Client: My target is subtilisin inhibitor 1, a small protease inhibitor from the wheat and barley tribe, Triticeae. The site is a helix and the strand beside it, and my binder is a nanobody.

Target: MSTAKTSWPEVVGWPAAQAVTQVGTDRPDVAIEVLPSGTNVTPGFSNKRVRVFFDGTGSVEATPTVG

Starting nanobody: QVQLQESGGGLVQAGGSLRLSCAASGNIRSIFVSGWYRQAPGKERELVASIDDGGITDYADSVKGRFTISRDNAKNTVYLQMNSLKPEDTAVYYCAAAIDIGLNYAPGSVTYRFYWGQGTQVTVSS

Predicted starting complex, target first:
């Protein structure tokens, strides 16, 4: 069922560019915020945002989720 | 307003070549990743090739050695050189890109939106 996808566990460990591509393909309606590991983020939830955290190798370090 | 416009599609004989272009216009601060996708009738859209802002490329196995993606950063344009074309390459080809348009800035992050072109038909005859 392709009701709106909210989580991308499959992209953990991917290069950030490939993860952003997957999120954007699956959810063209969201803004994708790309952040270095350990970045403090503002509190709050948005149903139109996906955060992608990358580590020092440029790889996705945690499951991107809508929020 | 960001727009992506493909060009360069057409009819070509098997074994021939085409070069697709995708120009991005509008309020563009940067492009994180660009790619070419294709969709044949009755099939799902598939990634053909991508290139990121560091120049790192990725290709679908079915096109490796035949297709080359490249960018001209000064023109915000991405290209797909398609050589040794086969009838199975027949599809509508779409460009897409993750583009920073200056929205939702936060310290230490960049926010992108993903944009799609309208597509260009490539038809490879035997």
């Amino acid at each position: 069922m392709s009701t709106a996808k909210t989580s991308w566990p499959e992209v953990v460990g991917w290069p950030a560019a490939q993860a952003v591509t997957q999120v954007g393909t699956d959810r063209p309606d969201v803004a994708i915020e790309v952040l270095p590991s350990g970045t403090n983020v503002t509190p709050g939830f948005s149903n139109k945002r996906v955060r992608v955290f990358f580590d020092g190798t440029g790889s996705v370090e945690a499951t991107p989720t809508v929020g | 307003q960001v727009q992506l416009q493909e060009s360069g599609g057409g009819l070509v004989q098997a074994g021939g070549s085409l070069r697709l272009s995708c120009a991005a216009s509008g309020n563009i601060r940067s492009i994180f990743v660009s790619g070419w996708y294709r969709q044949a009738p009755g099939k799902e859209r598939e990634l053909v090739a991508s290139i990121d802002d560091g120049g790192i490329t990725d290709y679908a196995d079915s096109v490796k050695g035949r297709f080359t993606i490249s960018r001209d950063n000064a023109k915000n344009t991405v290209y797909l050189q398609m050589n040794s074309l086969k009838p199975e390459d027949t599809a509508v080809y779409y460009c897409a890109a993750a583009i920073d348009i200056g929205l939702n800035y936060a310290p230490g992050s960049v926010t992108y939106r993903f944009y799609w072109g309208q597509g260009t038909q490539v038809t490879v005859s035997s």

Consultant: Every structure and outcome here comes from prediction, with no binding measured. Numbering runs sequentially along each chain, without an antibody scheme. The binder's CDR1 and CDR2 meet the helix, while CDR3 pairs with the strand, backbone to backbone. Each design is compared with the baseline, the best so far.

Client: The binder's CDR3 Phe114 rests against the target's Thr21 and Gly24. Is F114M likely to harm binding?

Consultant: No, it is likely beneficial, and becomes the baseline. Met114 touches the same residues, while the binder's Tyr105 gains a backbone hydrogen bond with target Thr42. A flexible side chain may let the loop settle differently.

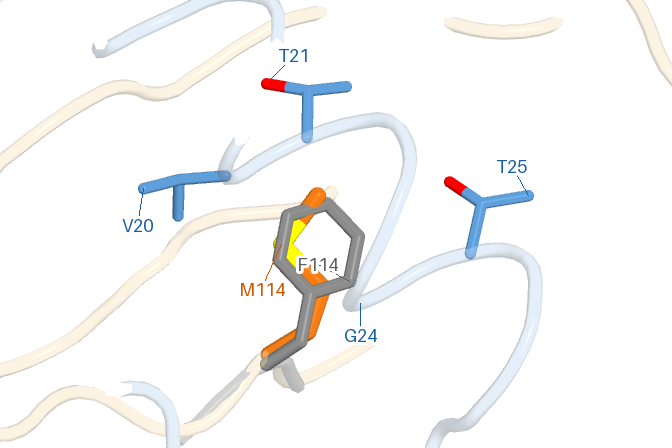
F114M by target Thr21 and Gly24, with the old side chain gray, the new one orange and target residues blue. Dashes in these pictures mark polar contacts in a single prediction; the text counts only contacts that most of the models share.

Client: Val33 in CDR1 contacts target Ala17. Your verdict on V33A: tighter, looser or the same?

Consultant: The same, as predicted, so valine stays. Alanine only grazes target Ala17 and Thr21, suggesting that valine's extra packing adds little.

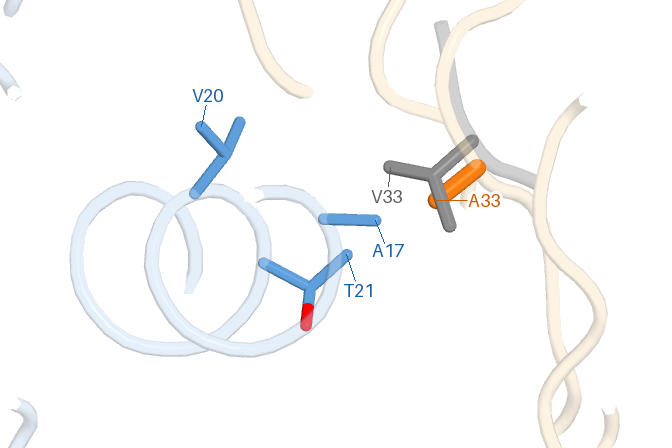
V33A beside target Ala17, Val20 and Thr21.

Client: In CDR3, Ala98 brushes target Val20, while Val110, Tyr112 and Arg113 hydrogen-bond to the backbones of target Val34, Ile32 and Asp29, respectively. Does combining A98S, V110L, Y112D and R113I lose affinity?

Consultant: Yes, predicted affinity falls. The pose changes, those hydrogen bonds disappear, and Ile113 lies against target Val20. Losing the strand pairing probably matters, but no single mutation can be blamed.

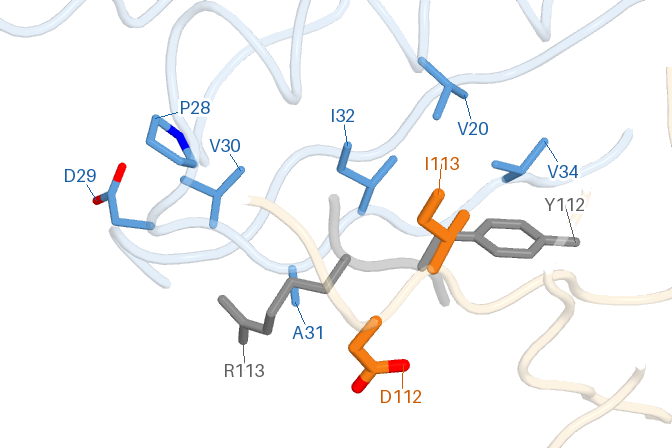
Y112D and R113I near target Val20, Asp29, Ile32 and Val34.

Client: Tyr112 also leans on target Val34. I'm considering ordering Y112F. Does it bind better or worse?

Consultant: Neither, the prediction is about the same, so the baseline stands. Phenylalanine keeps both the backbone bond and the packing, so the hydroxyl seems dispensable.

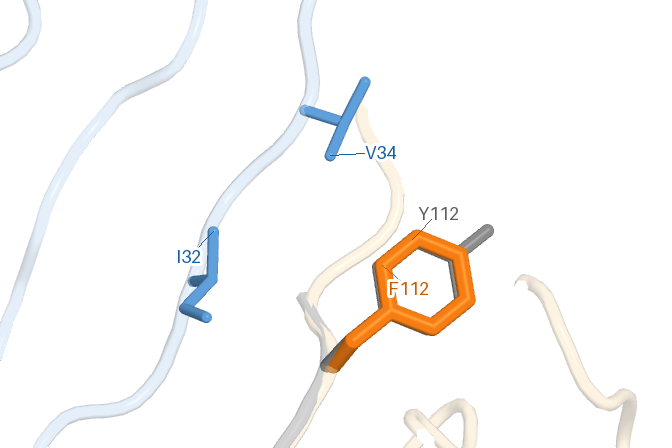
Y112F beside target Ile32 and Val34.

Client: Back to Val33, against target Ala17. Is V33W a poorer binder?

Consultant: Yes, far poorer in the prediction, with no reliable complex emerging. Since alanine is tolerated, tryptophan is probably too bulky this close to the helix.

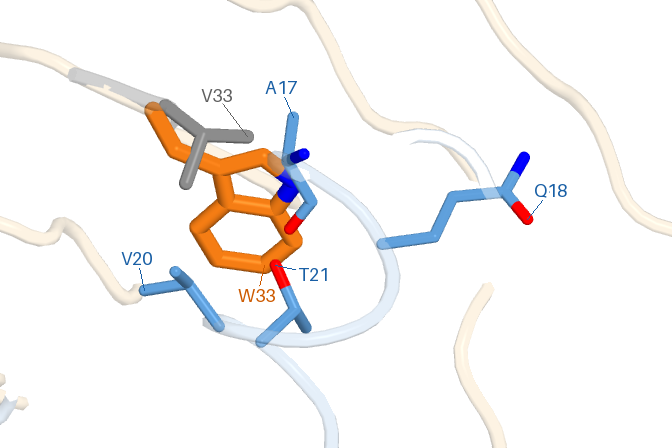
V33W laid onto the earlier design's pose, by target Ala17, Gln18, Val20 and Thr21.

Client: Y112I replaces the ring that touches target Val34. Is it a weaker or stronger partner?

Consultant: Weaker, the model suggests. Isoleucine keeps the backbone bond and nestles against target Val20 and Ile32, but the binder's Ser109 loses target Glu33, and Tyr105 loses target Thr42. Its shape may displace the loop.

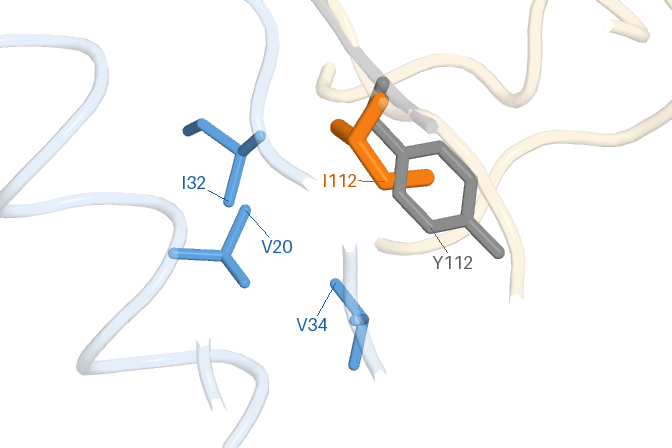
Y112I among target Val20, Ile32 and Val34.

Client: Is Y112V, replacing that same ring on target Val34, likely to be harmful?

Consultant: No, a large benefit is predicted, and this is the new baseline. Val112 keeps the backbone bond, Val110 now packs against target Val34, and Tyr105 hydrogen-bonds to target Glu33 and touches Leu35. Valine suits strands and may fit where isoleucine is slightly too long. Both lose the same contacts with target Glu33 and Thr42, so those losses cannot explain the difference.

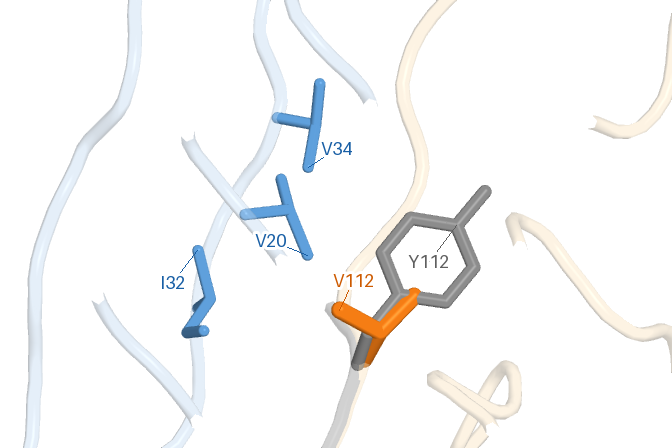
Y112V among target Val20, Ile32 and Val34.

Client: Val110 both bonds to and packs against target Val34. What is the verdict on V110L?

Consultant: The same computed binding, so the baseline holds. Leucine loses the packing but keeps the backbone bond, which may be the more important contact.

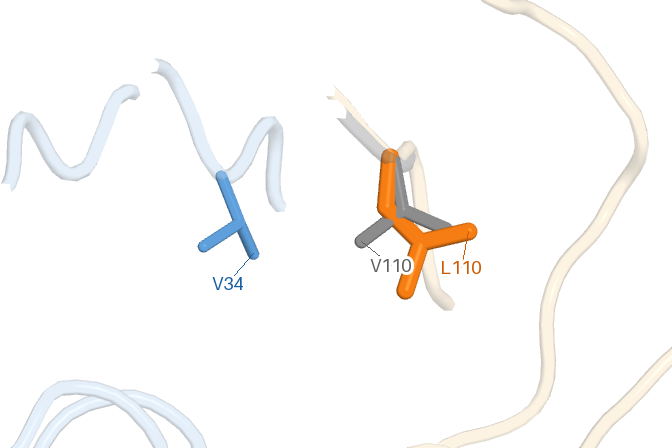
V110L beside target Val34.

Client: Phe32 in CDR1 covers target Ala16, Ala17, Val20 and Val34. Ser50 in CDR2 hydrogen-bonds to target Gln18, while CDR3's Ser109 and Thr111 touch target Leu35 and Glu33. Do F32L, S50G, S109L and T111E together lose affinity?

Consultant: Yes, the predicted loss is large, and no dependable pose appears. Shrinking the ring could uncover a hydrophobic patch, and Glu111 could repel target Glu33, but these effects cannot be separated.

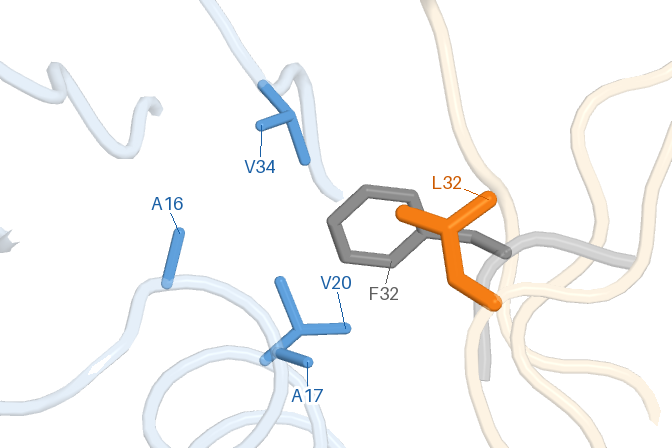
F32L by target Ala16, Ala17, Val20 and Val34.

Client: CDR3's Ile101 skims target Ala31, Ser109 touches target Leu35, and Val110 and Arg113 bond to target Val34 and Asp29. If I order I101V, S109D, V110I and R113Q together, is binding better or worse?

Consultant: Much worse, by prediction. Ile110 keeps the backbone bond, but Gln113 barely reaches the target and Tyr105 loses its contacts. Asp109 brings a charge against target Leu35, one plausible cause among several.

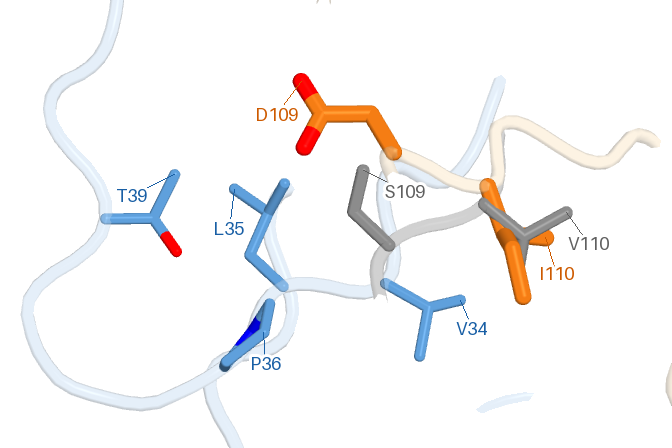
V110I and S109D near target Val34, Leu35, Pro36 and Thr39.

Client: Tyr105 holds target Glu33 and Leu35, and Ser109, Val110 and Arg113 still meet target Leu35, Val34 and Asp29. Do Y105W, S109A, V110I and R113M make a poorer binder?

Consultant: Yes, a poorer one in the model. Ala109 and Ile110 preserve their contacts, but Trp105 finds no stable partner and Met113 trades its hydrogen bond for packing on target Val30 and Ala31. Either loss could contribute.

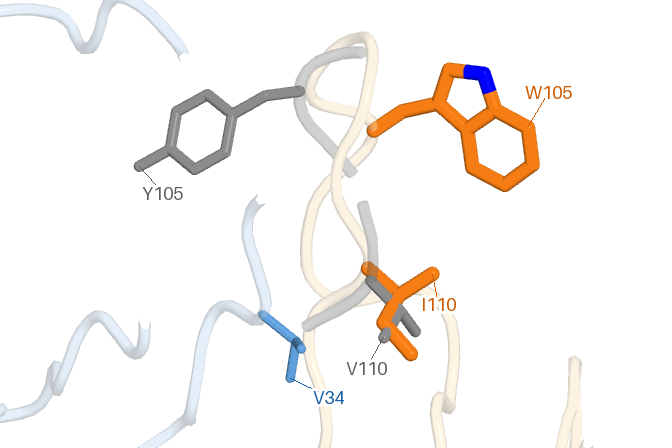
Y105W and V110I, with the old binder laid onto the new pose and target Val34 drawn.

Client: Val112 pairs with target Ile32. Is V112T a weaker or stronger partner?

Consultant: Weaker, according to the prediction. Threonine adds a hydrogen bond to that residue's backbone, yet Tyr105 slips off target Leu35. The shape resembles valine's, so the hydroxyl probably suits these hydrophobic surroundings poorly.

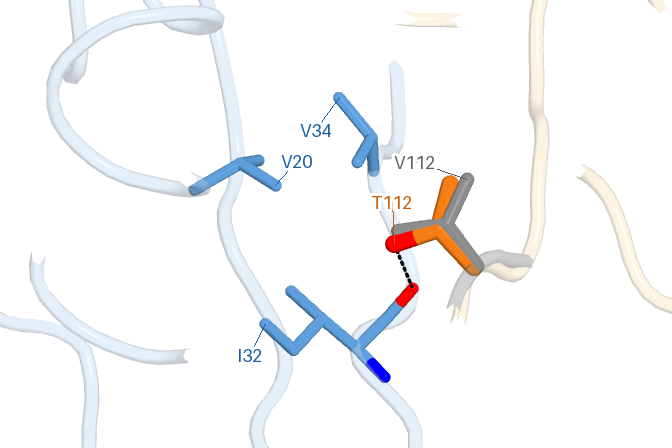
V112T among target Val20, Ile32 and Val34.

Client: Asp58, by CDR2, touches target Gln18, while Tyr105, Ser109 and Val110 line target Glu33 to Leu35. Are D58T, Y105R, S109R and V110Y together likely to be harmful?

Consultant: Yes, likely very harmful. Thr58 hydrogen-bonds to target Gln18 and Arg109 reaches target Leu35 and Thr39, but Arg105 makes no lasting contact and Thr111 leaves target Glu33. The larger side chains may crowd the loop, though none is isolated.

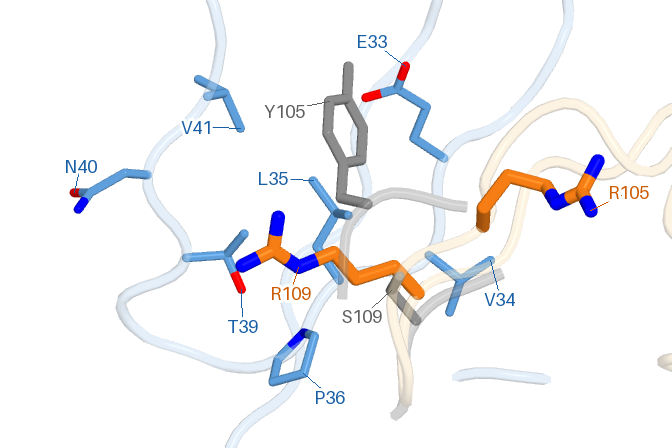
S109R and Y105R near target Glu33, Leu35 and Thr39.

Client: Tyr105 contacts target Glu33 and Leu35, Ala106 has no steady partner, Val110 holds target Val34, and Met114 meets target Thr21 and Gly24. Your verdict on Y105M, A106P, V110K and M114F?

Consultant: Tighter, as modelled, and all four carry forward. Met105 lies against target Glu33, Pro106 reaches target Thr39, Lys110 keeps valine's contacts, and Phe114 adds target Thr25. Proline may stiffen the loop, but the credit belongs to the set. Methionine helps at 114 in the starting design, so its reversal here need not be a gain by itself.

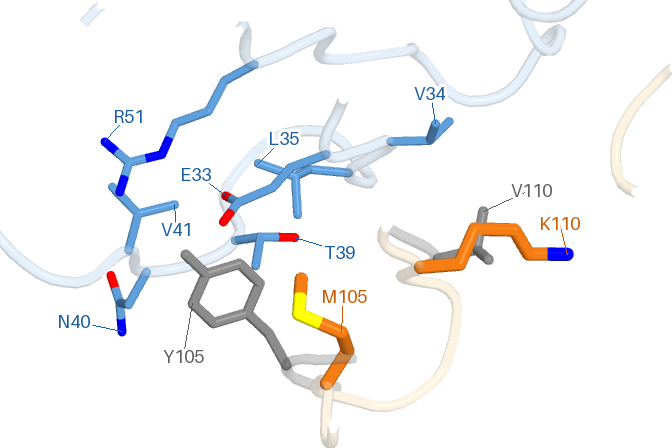
Y105M and V110K near target Glu33, Val34, Leu35 and Thr39.

Client: Asp58 now only brushes target Gln18. Does D58E lose affinity?

Consultant: No, predicted affinity is preserved, and aspartate stays. The longer glutamate hydrogen-bonds to target Gln18, but such a bond may gain little over bonding with water.

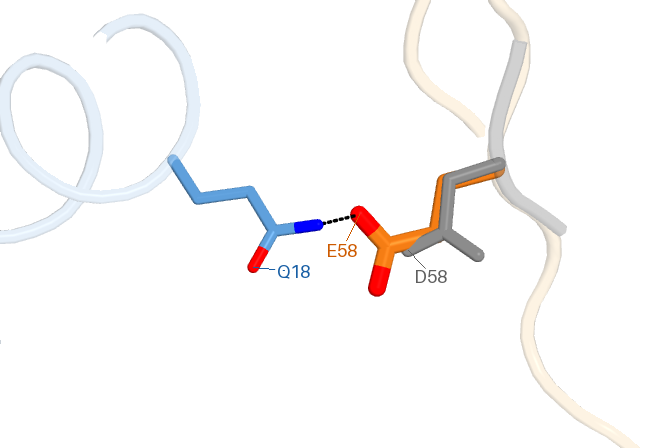
D58E beside target Gln18.

Client: Lys110 pairs with and rests on target Val34. Would ordering K110V give me better or worse binding?

Consultant: Worse, predicted binding drops, so lysine does contribute in this loop. Valine makes the same contacts, and Ser109 and Arg113 even regain theirs, so the contacts don't explain it. Lysine's charge might complement the acidic target, but that is conjecture.

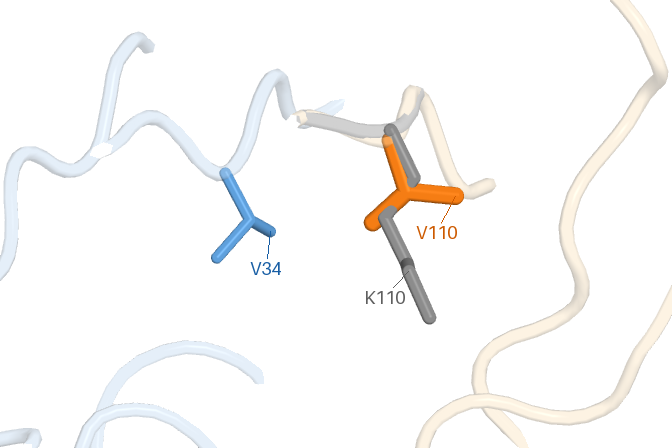
K110V beside target Val34.

Client: Val112 bonds to and packs against target Ile32. Is V112D a poorer binder?

Consultant: Yes, far poorer by prediction, with no trustworthy pose. Burying a charge among hydrophobic residues is probably costly, and aspartate also favors strands less than valine does.

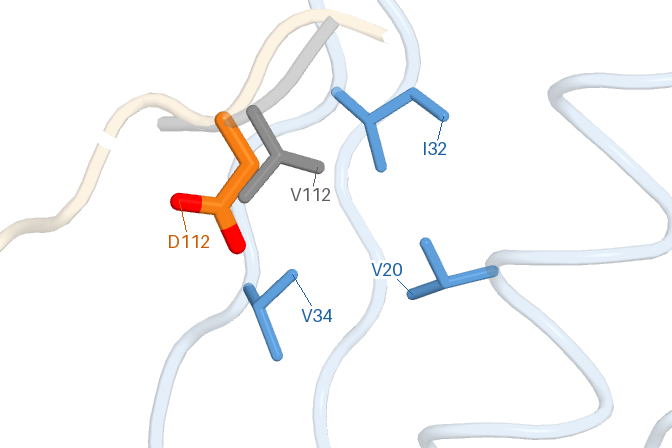
V112D among target Val20, Ile32 and Val34.

Client: Ser109 just grazes target Val34, Leu35, Pro36 and Thr39. Is S109D a weaker or stronger partner?

Consultant: Much weaker, the model indicates. Aspartate presses against target Leu35, and Lys110 loses its packing on target Val34. A carboxylate probably pays to shed water here, which may also help explain the earlier combination containing S109D.

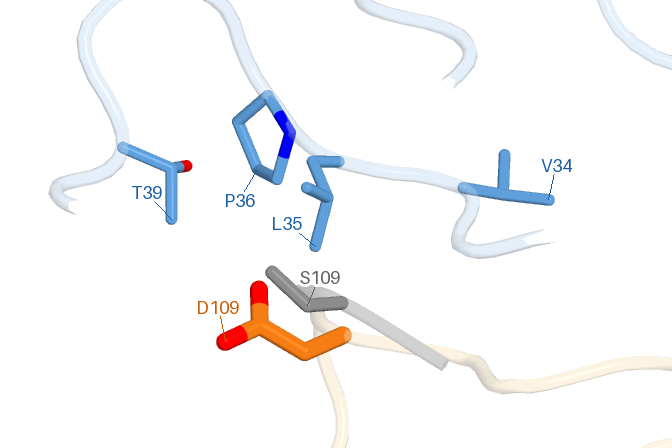
S109D near target Val34, Leu35, Pro36 and Thr39.

Client: Asp52 in CDR2 lightly touches target Ala17. Is D52S likely to be harmful?

Consultant: No, likely neutral, and the baseline stays. Serine's contact is just as faint, suggesting a peripheral position.

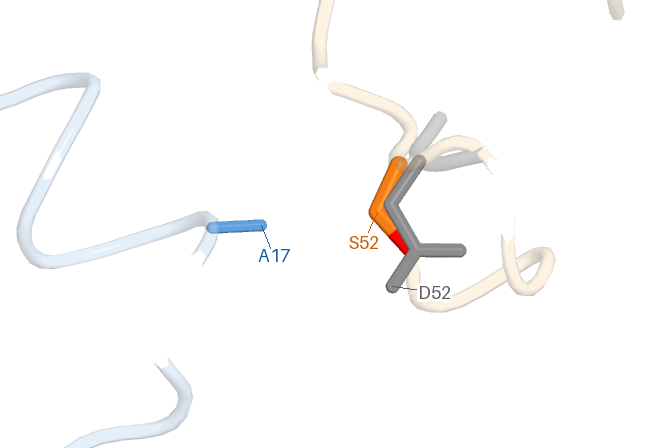
D52S beside target Ala17.

Client: Which design is best overall?

Consultant: The one carrying Y105M, A106P, V110K and Y112V, with Phe114 restored. It is predicted to bind far better than the start, through a confidently modelled interface.

Final nanobody: QVQLQESGGGLVQAGGSLRLSCAASGNIRSIFVSGWYRQAPGKERELVASIDDGGITDYADSVKGRFTISRDNAKNTVYLQMNSLKPEDTAVYYCAAAIDIGLNMPPGSKTVRFYWGQGTQVTVSS

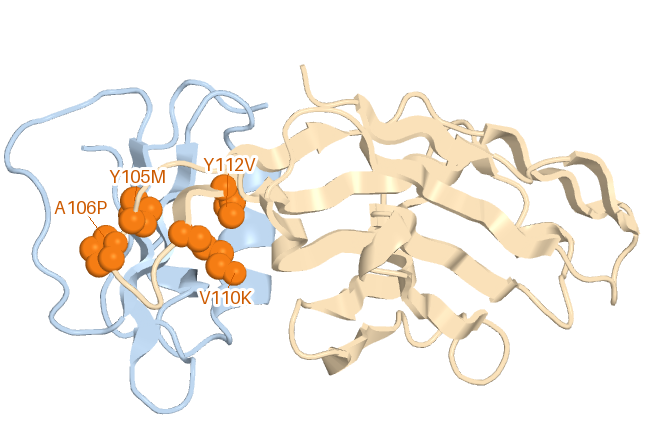
The final complex, with the target pale blue, the binder pale orange and side chains that differ from the start as orange spheres.

Client: So what does this target want from a binder?

Consultant: The predictions favor a CDR3 whose residues 110 and 112 pair with the backbone of target Val34 and Ile32. Position 112 does best with small, hydrophobic valine, ahead of aromatic rings, isoleucine, threonine and aspartate. At 110, lysine beats valine in the final loop, where Met105 and Pro106 reach target Glu33 and Thr39.

On the helix, the favored designs keep Phe32 over target Ala16, Ala17 and Val20, a small residue at 33, methionine or phenylalanine at 114, and framework Trp116 against target Thr25, though Phe32 and Trp116 are never changed alone. The mutations at binder positions 52 and 58 matter little by themselves. The predictions argue against aspartate at 109 or 112, tryptophan at 33, and adding hydrogen bonds at the expense of hydrophobic fit.